Designing a minibinder against a Maribacter blue-light sensor

A phenylalanine stands out among the leucines, threonines and serines of the helices near the target's C-terminus. The target was a protein from Maribacter of the "sensors of blue-light using FAD" family, possibly a single domain of it, and the binder was an 80-residue miniprotein with two helices. Structures and binding effects alike came from computed models of the complex, and none was measured.

Target sequence: MKTVLYISEALHTFTAQELKELSFSSTLKNKAKGISGYLYYKDKHFLQYVEGDEQYINELINTIKTDPRHRFIMAIEENSLDDRRFPDWGMKSIAEVMFNNSVVETTIIKTLTLFKENNLTLSASSKSQLFRLMDELSVSVQA

Starting binder: EEEEEEERERRRIRRRILRRLLILLEEMAEVLMELAKKVEDDKGGDKKDSDKVDTIRKIIFIIAPQIKAVKKRMEEEDEQ

Modelled complex:
């Protein structure tokens, strides 16, 4: 199963209503293709984690990269996932994510954006730690 | 009592998440510090090498407060 963690910057500040509509629309589309995942938004930045069949994940990422509503920053991929981290989701409820103001997601966005802007790449060890962090986040969401 | 046990478990989970994030940030900072040292040791006195070192140091300067914030949040979890 393929997984992707990606970061993008919105061209406009999203309102809570716009994020709710985006979350609902994305959930319907992703569920139909067997894609599950996780969405975080703060300060015009998205952090998204998606998991599913490689072909559908590749199509989704290409669609996201060409979407004029935001600027693609970085994607980190994993092909070795055996079991879904977020099996009950097409996308996490925006209300829970938006209003938690998480230090974790904010720190990931800032750090990876700095790496991309300075043409730095993550080591294999750092990628492994990042996906182990996704393991822990999935436990937190289900609790 | 059950609510107290559930809250303790939630704190354990949050602390594990913060520790994992701290490991990631410290590894990134170490890579950046090694890169800055390597650029300095190449004895390049030209402007491009000096600019690279300055850029790397700025990135480390931005990451260091994030490490401190994660450590502070971990301390707050212990105090609850």
């Amino acid at each position: 199963m393929k997984t992707v963690l990606y970061i993008s910057e919105a061209l406009h500040t999203f309102t809570a209503q716009e994020l709710k509509e985006l979350s609902f629309s994305s959930t319907l589309k992703n569920k139909a293709k067997g894609i599950s995942g996780y969405l975080y938004y703060k300060d015009k930045h998205f952090l998204q984690y998606v998991e599913g069949d490689e072909q559908y994940i590749n199509e989704l990422i290409n669609t996201i990269k060409t979407d004029p509503r935001h600027r693609f920053i970085m994607a980190i991929e994993e092909n070795s996932l055996d079991d879904r981290r977020f099996p009950d989701w097409g996308m996490k409820s925006i209300a829970e994510v938006m209003f938690n103001n998480s230090v974790v997601e904010t720190t990931i966005i800032k750090t990876l954006t700095l790496f991309k802007e300075n043409n730095l790449t993550l080591s294999a060890s750092s990628k492994s730690q990042l996906f182990r962090l996704m393991d822990e986040l999935s436990v937190s969401v289900q609790a | 009592e059950e609510e107290e046990e559930e809250e303790r478990e939630r704190r354990r989970i949050r602390r594990r998440i913060l520790r994992r994030l701290l490991i990631l940030l410290e590894e990134m900072a170490e890579v950046l510090m090694e890169l800055a040292k390597k650029v300095e040791d190449d004895k390049g006195g030209d402007k491009k090498d000096s600019d690279k070192v300055d850029t790397i140091r700025k990135i480390i300067f931005i990451i260091a407060p994030q490490i401190k914030a994660v450590k502070k949040r971990m301390e707050e979890e212990d105090e609850q």

The starting design, the first running best, could not be placed reliably on the target, so its contacts were unknown. All mutations below were in the binder.

Round 1 made I17G, removing the side chain of Ile17 in the first helix. With I17G, the binder was expected to bind less tightly. Glycine tends to destabilize helices, but neither design had a dependable pose, so both the comparison and that explanation were uncertain.

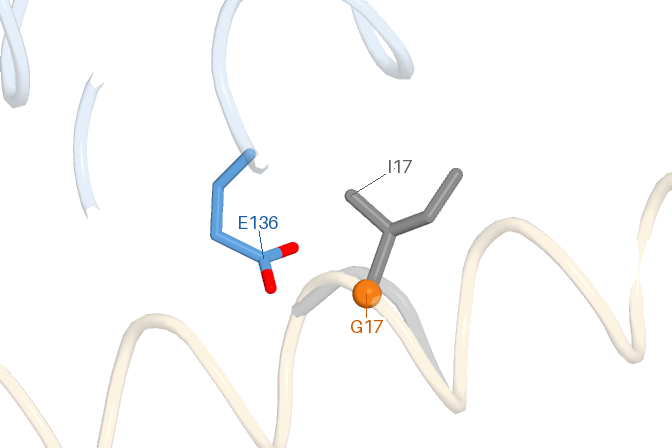
I17G near target Glu136, with the old binder laid onto the new pose; in the close-ups, old side chains are gray, new ones orange and target residues blue. The close-ups each come from a single predicted structure, whose polar contacts are dashed; a bond that most other predictions lack is treated as absent in the text.

Round 2 put a long, positively charged side chain at the same position with I17K. After I17K, the predicted affinity was lower than at the start. The placement remained unreliable, and no contact could explain the result.

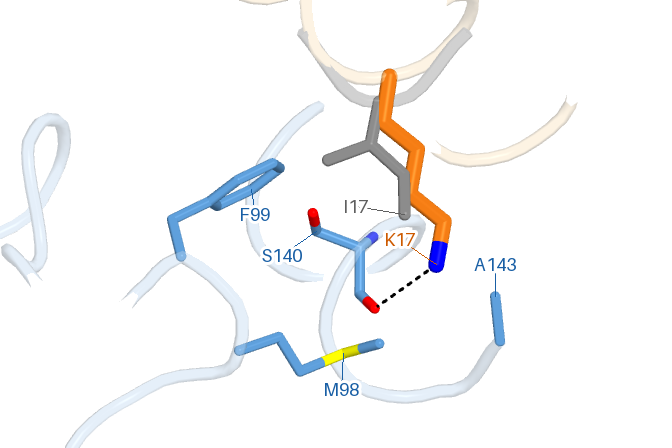
I17K with target Met98, Phe99, Ser140 and Ala143, the old binder overlaid on the new pose.

Round 3 made R16K+V70Y, keeping a positive charge in the first helix and adding an aromatic ring to the second. The pair seemed to leave modelled affinity lower, again with no trustworthy interface to interpret.

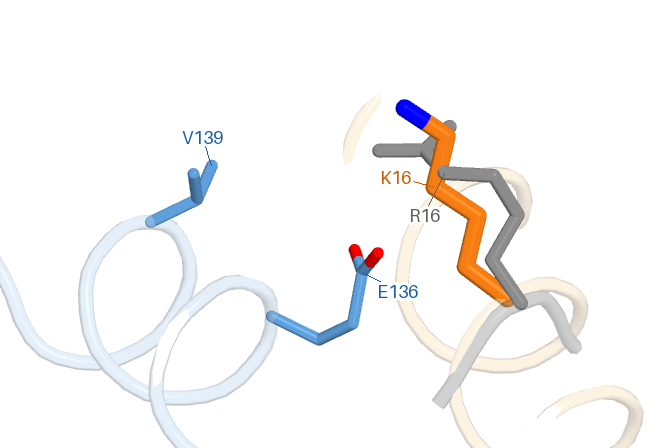
R16K beside target Glu136 and Val139.

Round 4 tried I17W, replacing the branched isoleucine with a large indole ring. The binder was expected to bind less tightly, and its position on the target stayed unresolved.

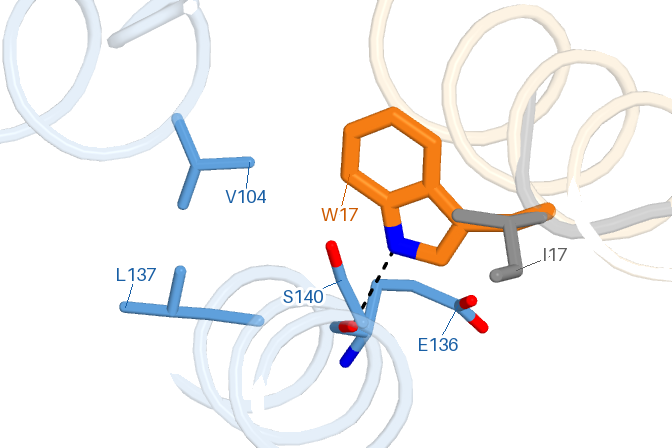
I17W with target Val104, Glu136, Leu137 and Ser140, the old binder overlaid on the new pose.

Round 5 made I17S+T55H, placing a small hydroxyl side chain in the first helix and an imidazole in the second. Computed affinity was lower afterwards, though neither new residue could be assigned a partner.

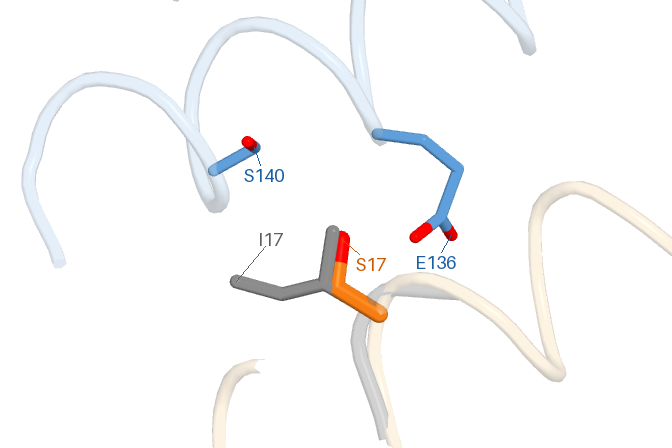
I17S near target Glu136 and Ser140, the old binder overlaid on the new pose.

Round 6 tested I17Y, an aromatic ring with a polar tip. It appeared to leave predicted affinity lower, and the models still offered no convincing complex.

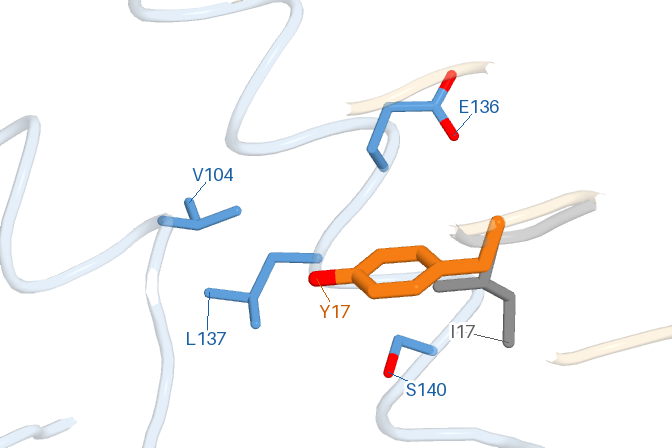
I17Y with target Val104, Glu136, Leu137 and Ser140, the old binder overlaid on the new pose.

Round 7 made I17L+M28A, exchanging isoleucine for its isomer and trimming a methionine further along the first helix. Weaker binding was expected. The pose was doubtful, and the two effects could not be separated.

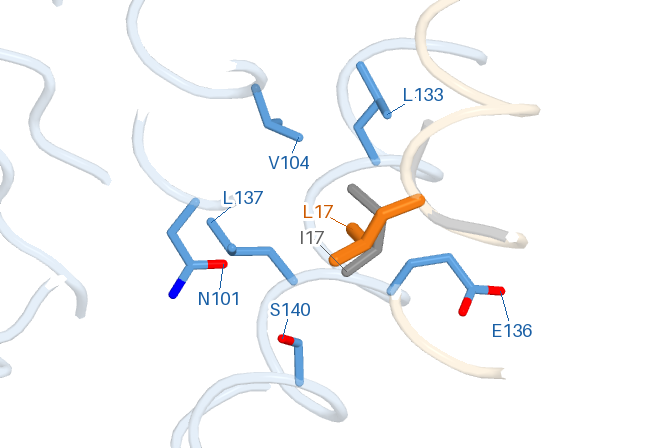
I17L among target Asn101, Val104, Leu133, Glu136, Leu137 and Ser140.

Round 8 paired the same leucine with a branched residue, in I17L+M28V. Predicted affinity was again lower than at the start, with no settled pose. Leucine had not been tried alone, so the loss could not be pinned on it.

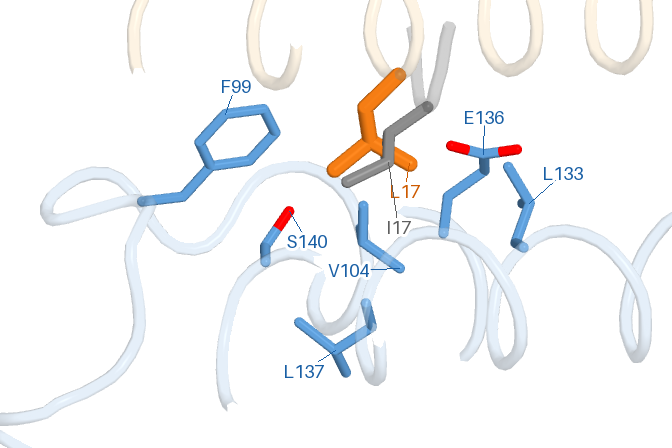
I17L among target Phe99, Val104, Leu133, Glu136, Leu137 and Ser140.

Round 9 made I17M+M28L, keeping both positions hydrophobic while changing their shapes. This seemed to leave modelled affinity lower, with the binder's placement still uncertain. The starting design remained the running best.

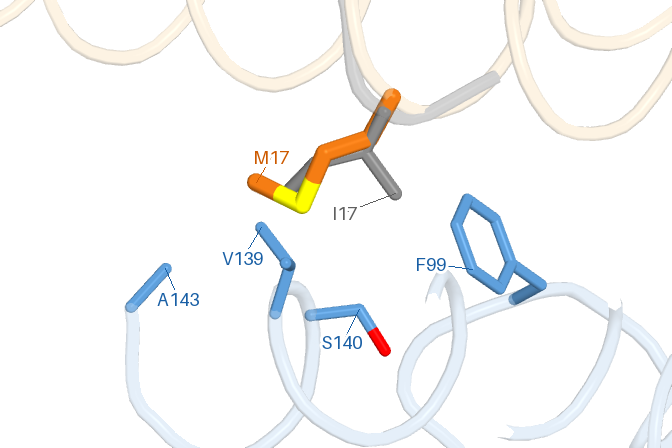
I17M with target Phe99, Val139, Ser140 and Ala143, the old binder overlaid on the new pose.

Round 10 made E27D, shortening an acidic side chain in the first helix whose partners were unknown. With E27D, the binder was expected to bind far more tightly, and it became the running best. A credible complex now emerged, in which Asp27 lay against target Ser125 and hydrogen-bonded to Ser125 and Ser126, including the backbone of Ser126. The shorter side chain probably held its carboxylate at a suitable distance from these serines. As a single mutation, E27D could be credited with the gain.

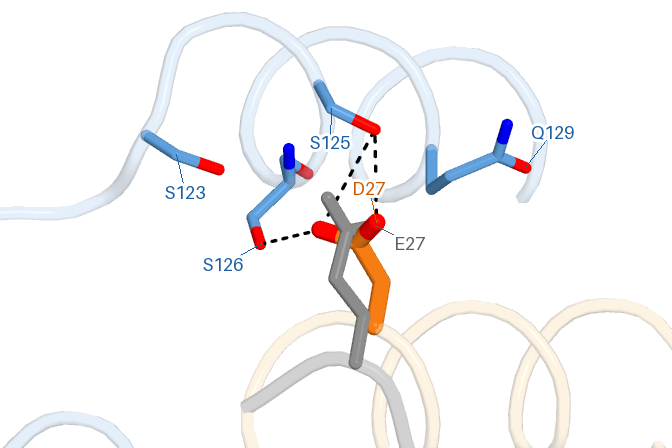
E27D with target Ser123, Ser125, Ser126 and Gln129.

Round 11 made R10K+L18A. In the running best, Arg10 only grazed target Met98, while Leu18 rested on target Phe99. After these mutations, predicted affinity was far lower, and they were dropped. Neither Lys10 nor Ala18 kept a consistent contact with the target. Losing the hydrophobic packing of leucine against phenylalanine was a plausible cause, although the lysine may have contributed.

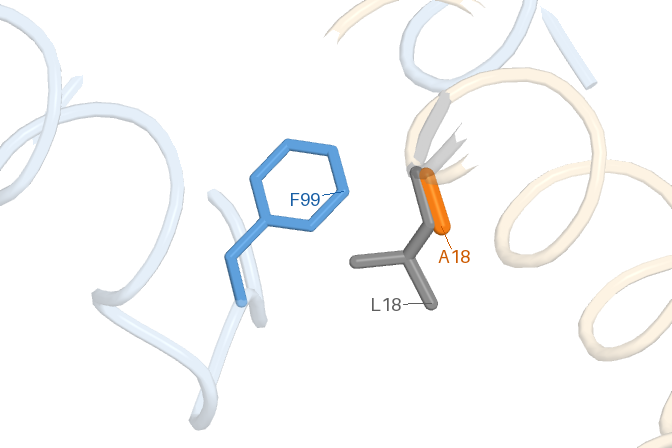
L18A beside target Phe99.

Round 12 made L18E+L24W+L32I. Leu18 had touched target Phe99, Leu24 had met target Ser126, Gln129 and Leu130, and Leu32 had covered target Phe115 and Leu120. The combination appeared to leave predicted affinity lower and was not kept. Trp24 retained the leucine's partners, added target Ile108, Thr111 and Leu112, and hydrogen-bonded to the Ser126 backbone. However, Glu18 made no lasting contact, Ile32 kept only Phe115, and binder Arg14 left target Met98. Asp27 shifted its packing from Ser125 to Ser126 and lost its bond to that backbone. These losses may have outweighed anything the larger ring offered.

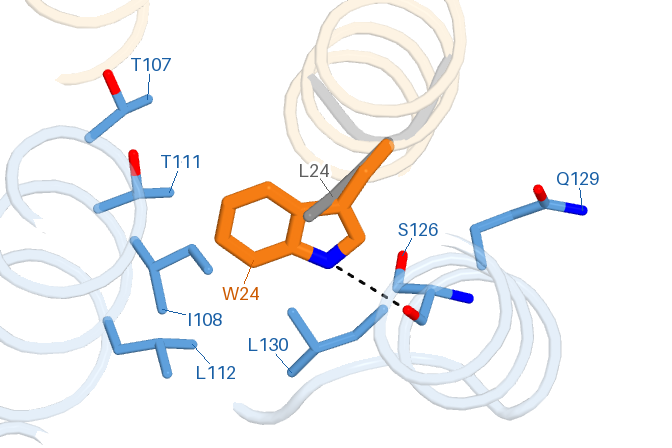
L24W among target Thr107, Ile108, Thr111, Leu112, Ser126, Gln129 and Leu130.

Round 13 made R16K+L25Q+I63Y. Arg16 had formed a salt bridge with target Glu136, Leu25 had leaned on target Thr107, and Ile63, in the second helix, on target Thr111. The binder was expected to bind far less tightly, so the running best stood. Each replacement kept its predecessor's partner, and binder Arg20 even gained a salt bridge to Glu136, so local contacts did not explain the drop. Asp27, though, lost its packing on target Ser125 and its hydrogen bonds to Ser126, suggesting that the helix had shifted away from the serines.

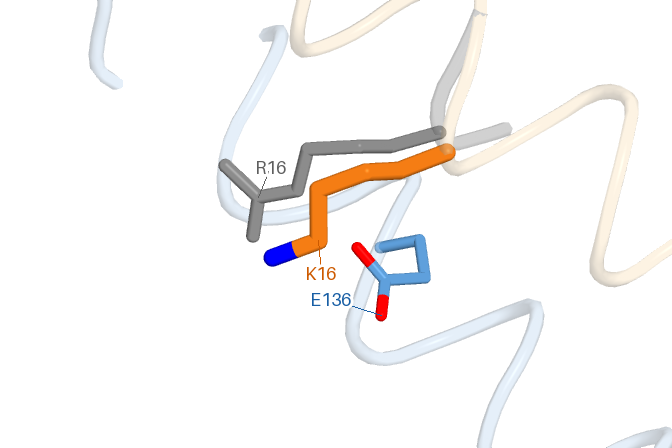
R16K beside target Glu136.

Round 14 made I13V+M28F+T55Q. Ile13 had contacted target Met98 and Ser140, Met28 had nestled among target Thr111, Phe115 and Leu122, and Thr55 had touched target Asn118. Computed affinity was far lower afterwards, and the set was discarded. The binder could no longer be placed with confidence. A rigid ring may have fitted poorly where flexible methionine had been, but the other mutations could also have been responsible.

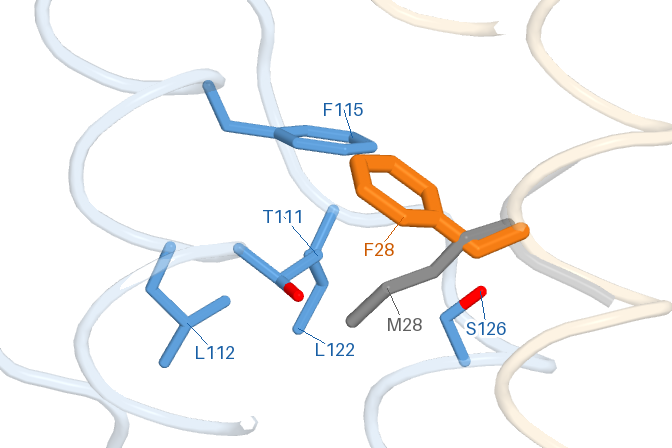
M28F with target Thr111, Leu112, Phe115, Leu122 and Ser126, the variant overlaid on the earlier design's pose.

Round 15 made V31H+Q66Y. Val31 had rested on Ser123 in a target loop, while Gln66, in the second helix, had only brushed target Thr107 and Lys110. The pair seemed to leave predicted affinity higher and joined E27D in the running best. His31 kept the Ser123 contact, and Tyr66 settled against Thr107 and Lys110, although binder Ile63 lost touch with target Thr111. An aromatic ring can lie along the hydrocarbon stem of a lysine, which may have helped, but the histidine's share was not tested separately.

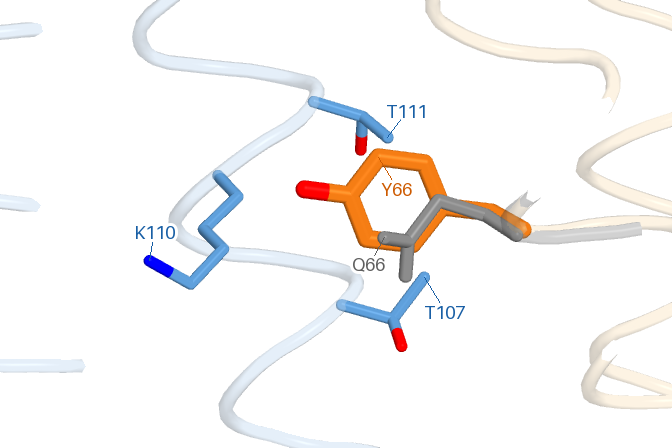
Q66Y with target Thr107, Lys110 and Thr111.

Round 16 made I17L+L24F+D27S. Ile17 had lain against target Glu136 and Leu137, Leu24 against Ser126, Gln129 and Leu130, and Asp27 had hydrogen-bonded to Ser125 and Ser126. With these mutations, the binder was expected to bind more tightly, and all three were carried forward. Leu17 additionally reached target Val104, Phe24 exchanged Ser126 for Leu133, and Ser27 bonded to Ser126 through both its side chain and its backbone. Elsewhere, binder Ile13, Met28 and Ile59 gained packing on target Val139, Leu122 and Leu120 respectively, while Tyr66 left Thr107. Better hydrophobic packing was a likely reason, though no one mutation could be credited. Position 27 apparently needed no charge, and the earlier setbacks with Leu17 had come with Met28 replaced and no reliable pose.

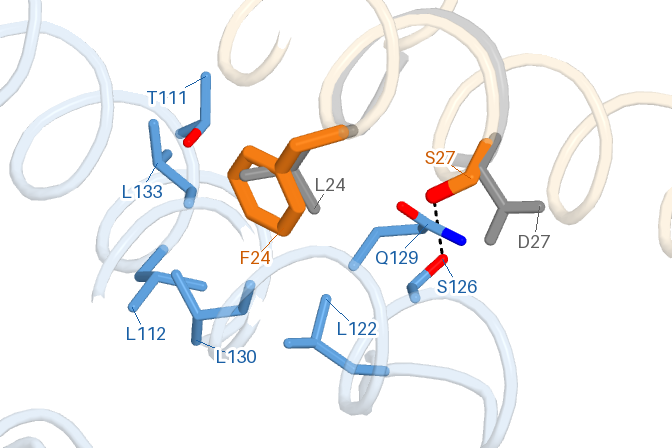
L24F and D27S among target Thr111, Leu112, Leu122, Ser126, Gln129, Leu130 and Leu133.

Round 17 made I13L+I23A+E79A. Ile13 had packed against target Val139 and Ser140, Ile23 against target Gln129, and Glu79 had no regular partner. Predicted affinity was about the same afterwards, and the running best was retained. Leu13 only skimmed target Val139 and Ala143, Ala23 hardly reached Gln129, and Ala79 stayed clear of the target. Binder Ser27 gained a hydrogen bond to target Ser125, while Ile59 lost target Leu120. The weakened contacts may have been peripheral, or offset by the new bond.

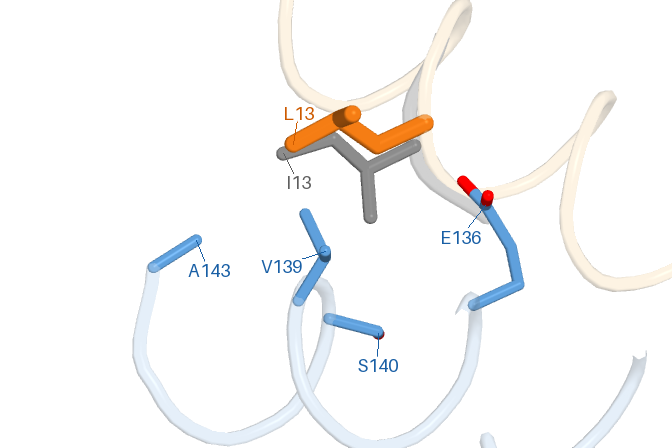
I13L with target Glu136, Val139, Ser140 and Ala143.

The best design overall came from round 16 and differed from the start by I17L+L24F+E27S+V31H+Q66Y. It was predicted to bind far more tightly than the starting design, with a confidently modelled interface.

Final binder: EEEEEEERERRRIRRRLLRRLLIFLESMAEHLMELAKKVEDDKGGDKKDSDKVDTIRKIIFIIAPYIKAVKKRMEEEDEQ

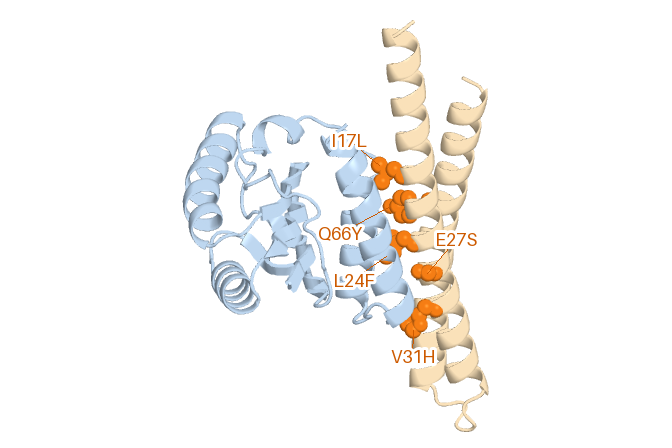
The whole final complex, with the target pale blue, the binder pale orange and side chains that differ from the start as orange spheres.

For this target, the predictions favored a first helix with a long hydrophobic face. Binder Leu17 and Leu21 together covered target Val104, Leu133 and Leu137, Phe24 lay on Leu130 and Leu133, Leu25 met Thr107, and Met28 and Leu32 converged on Phe115. Polar contacts flanked this strip. Position 27 suited a short hydrogen-bonding residue, aspartate or serine, facing target Ser126, and shortening the original glutamate was the only isolated improvement. Binder Arg16 paired with target Glu136, Arg20 packed beside it, and His31 rested on Ser123. From the second helix, the models favored aliphatic Ile59 and Ile62 against target Leu114 and an aromatic Tyr66 against Lys110 and Thr111, while positions 13, 23 and 79 appeared tolerant of the changes tried.

The predictions argued against glutamate at position 27 and against changes that loosened that position's bonds to Ser126. They also disfavored designs that replaced Leu18 with a small or charged residue, put glutamine at position 25, or replaced Met28, although each of those changes came with others. Extra contacts from one large side chain did not ensure a predicted gain when the rest of the helix lost its partners.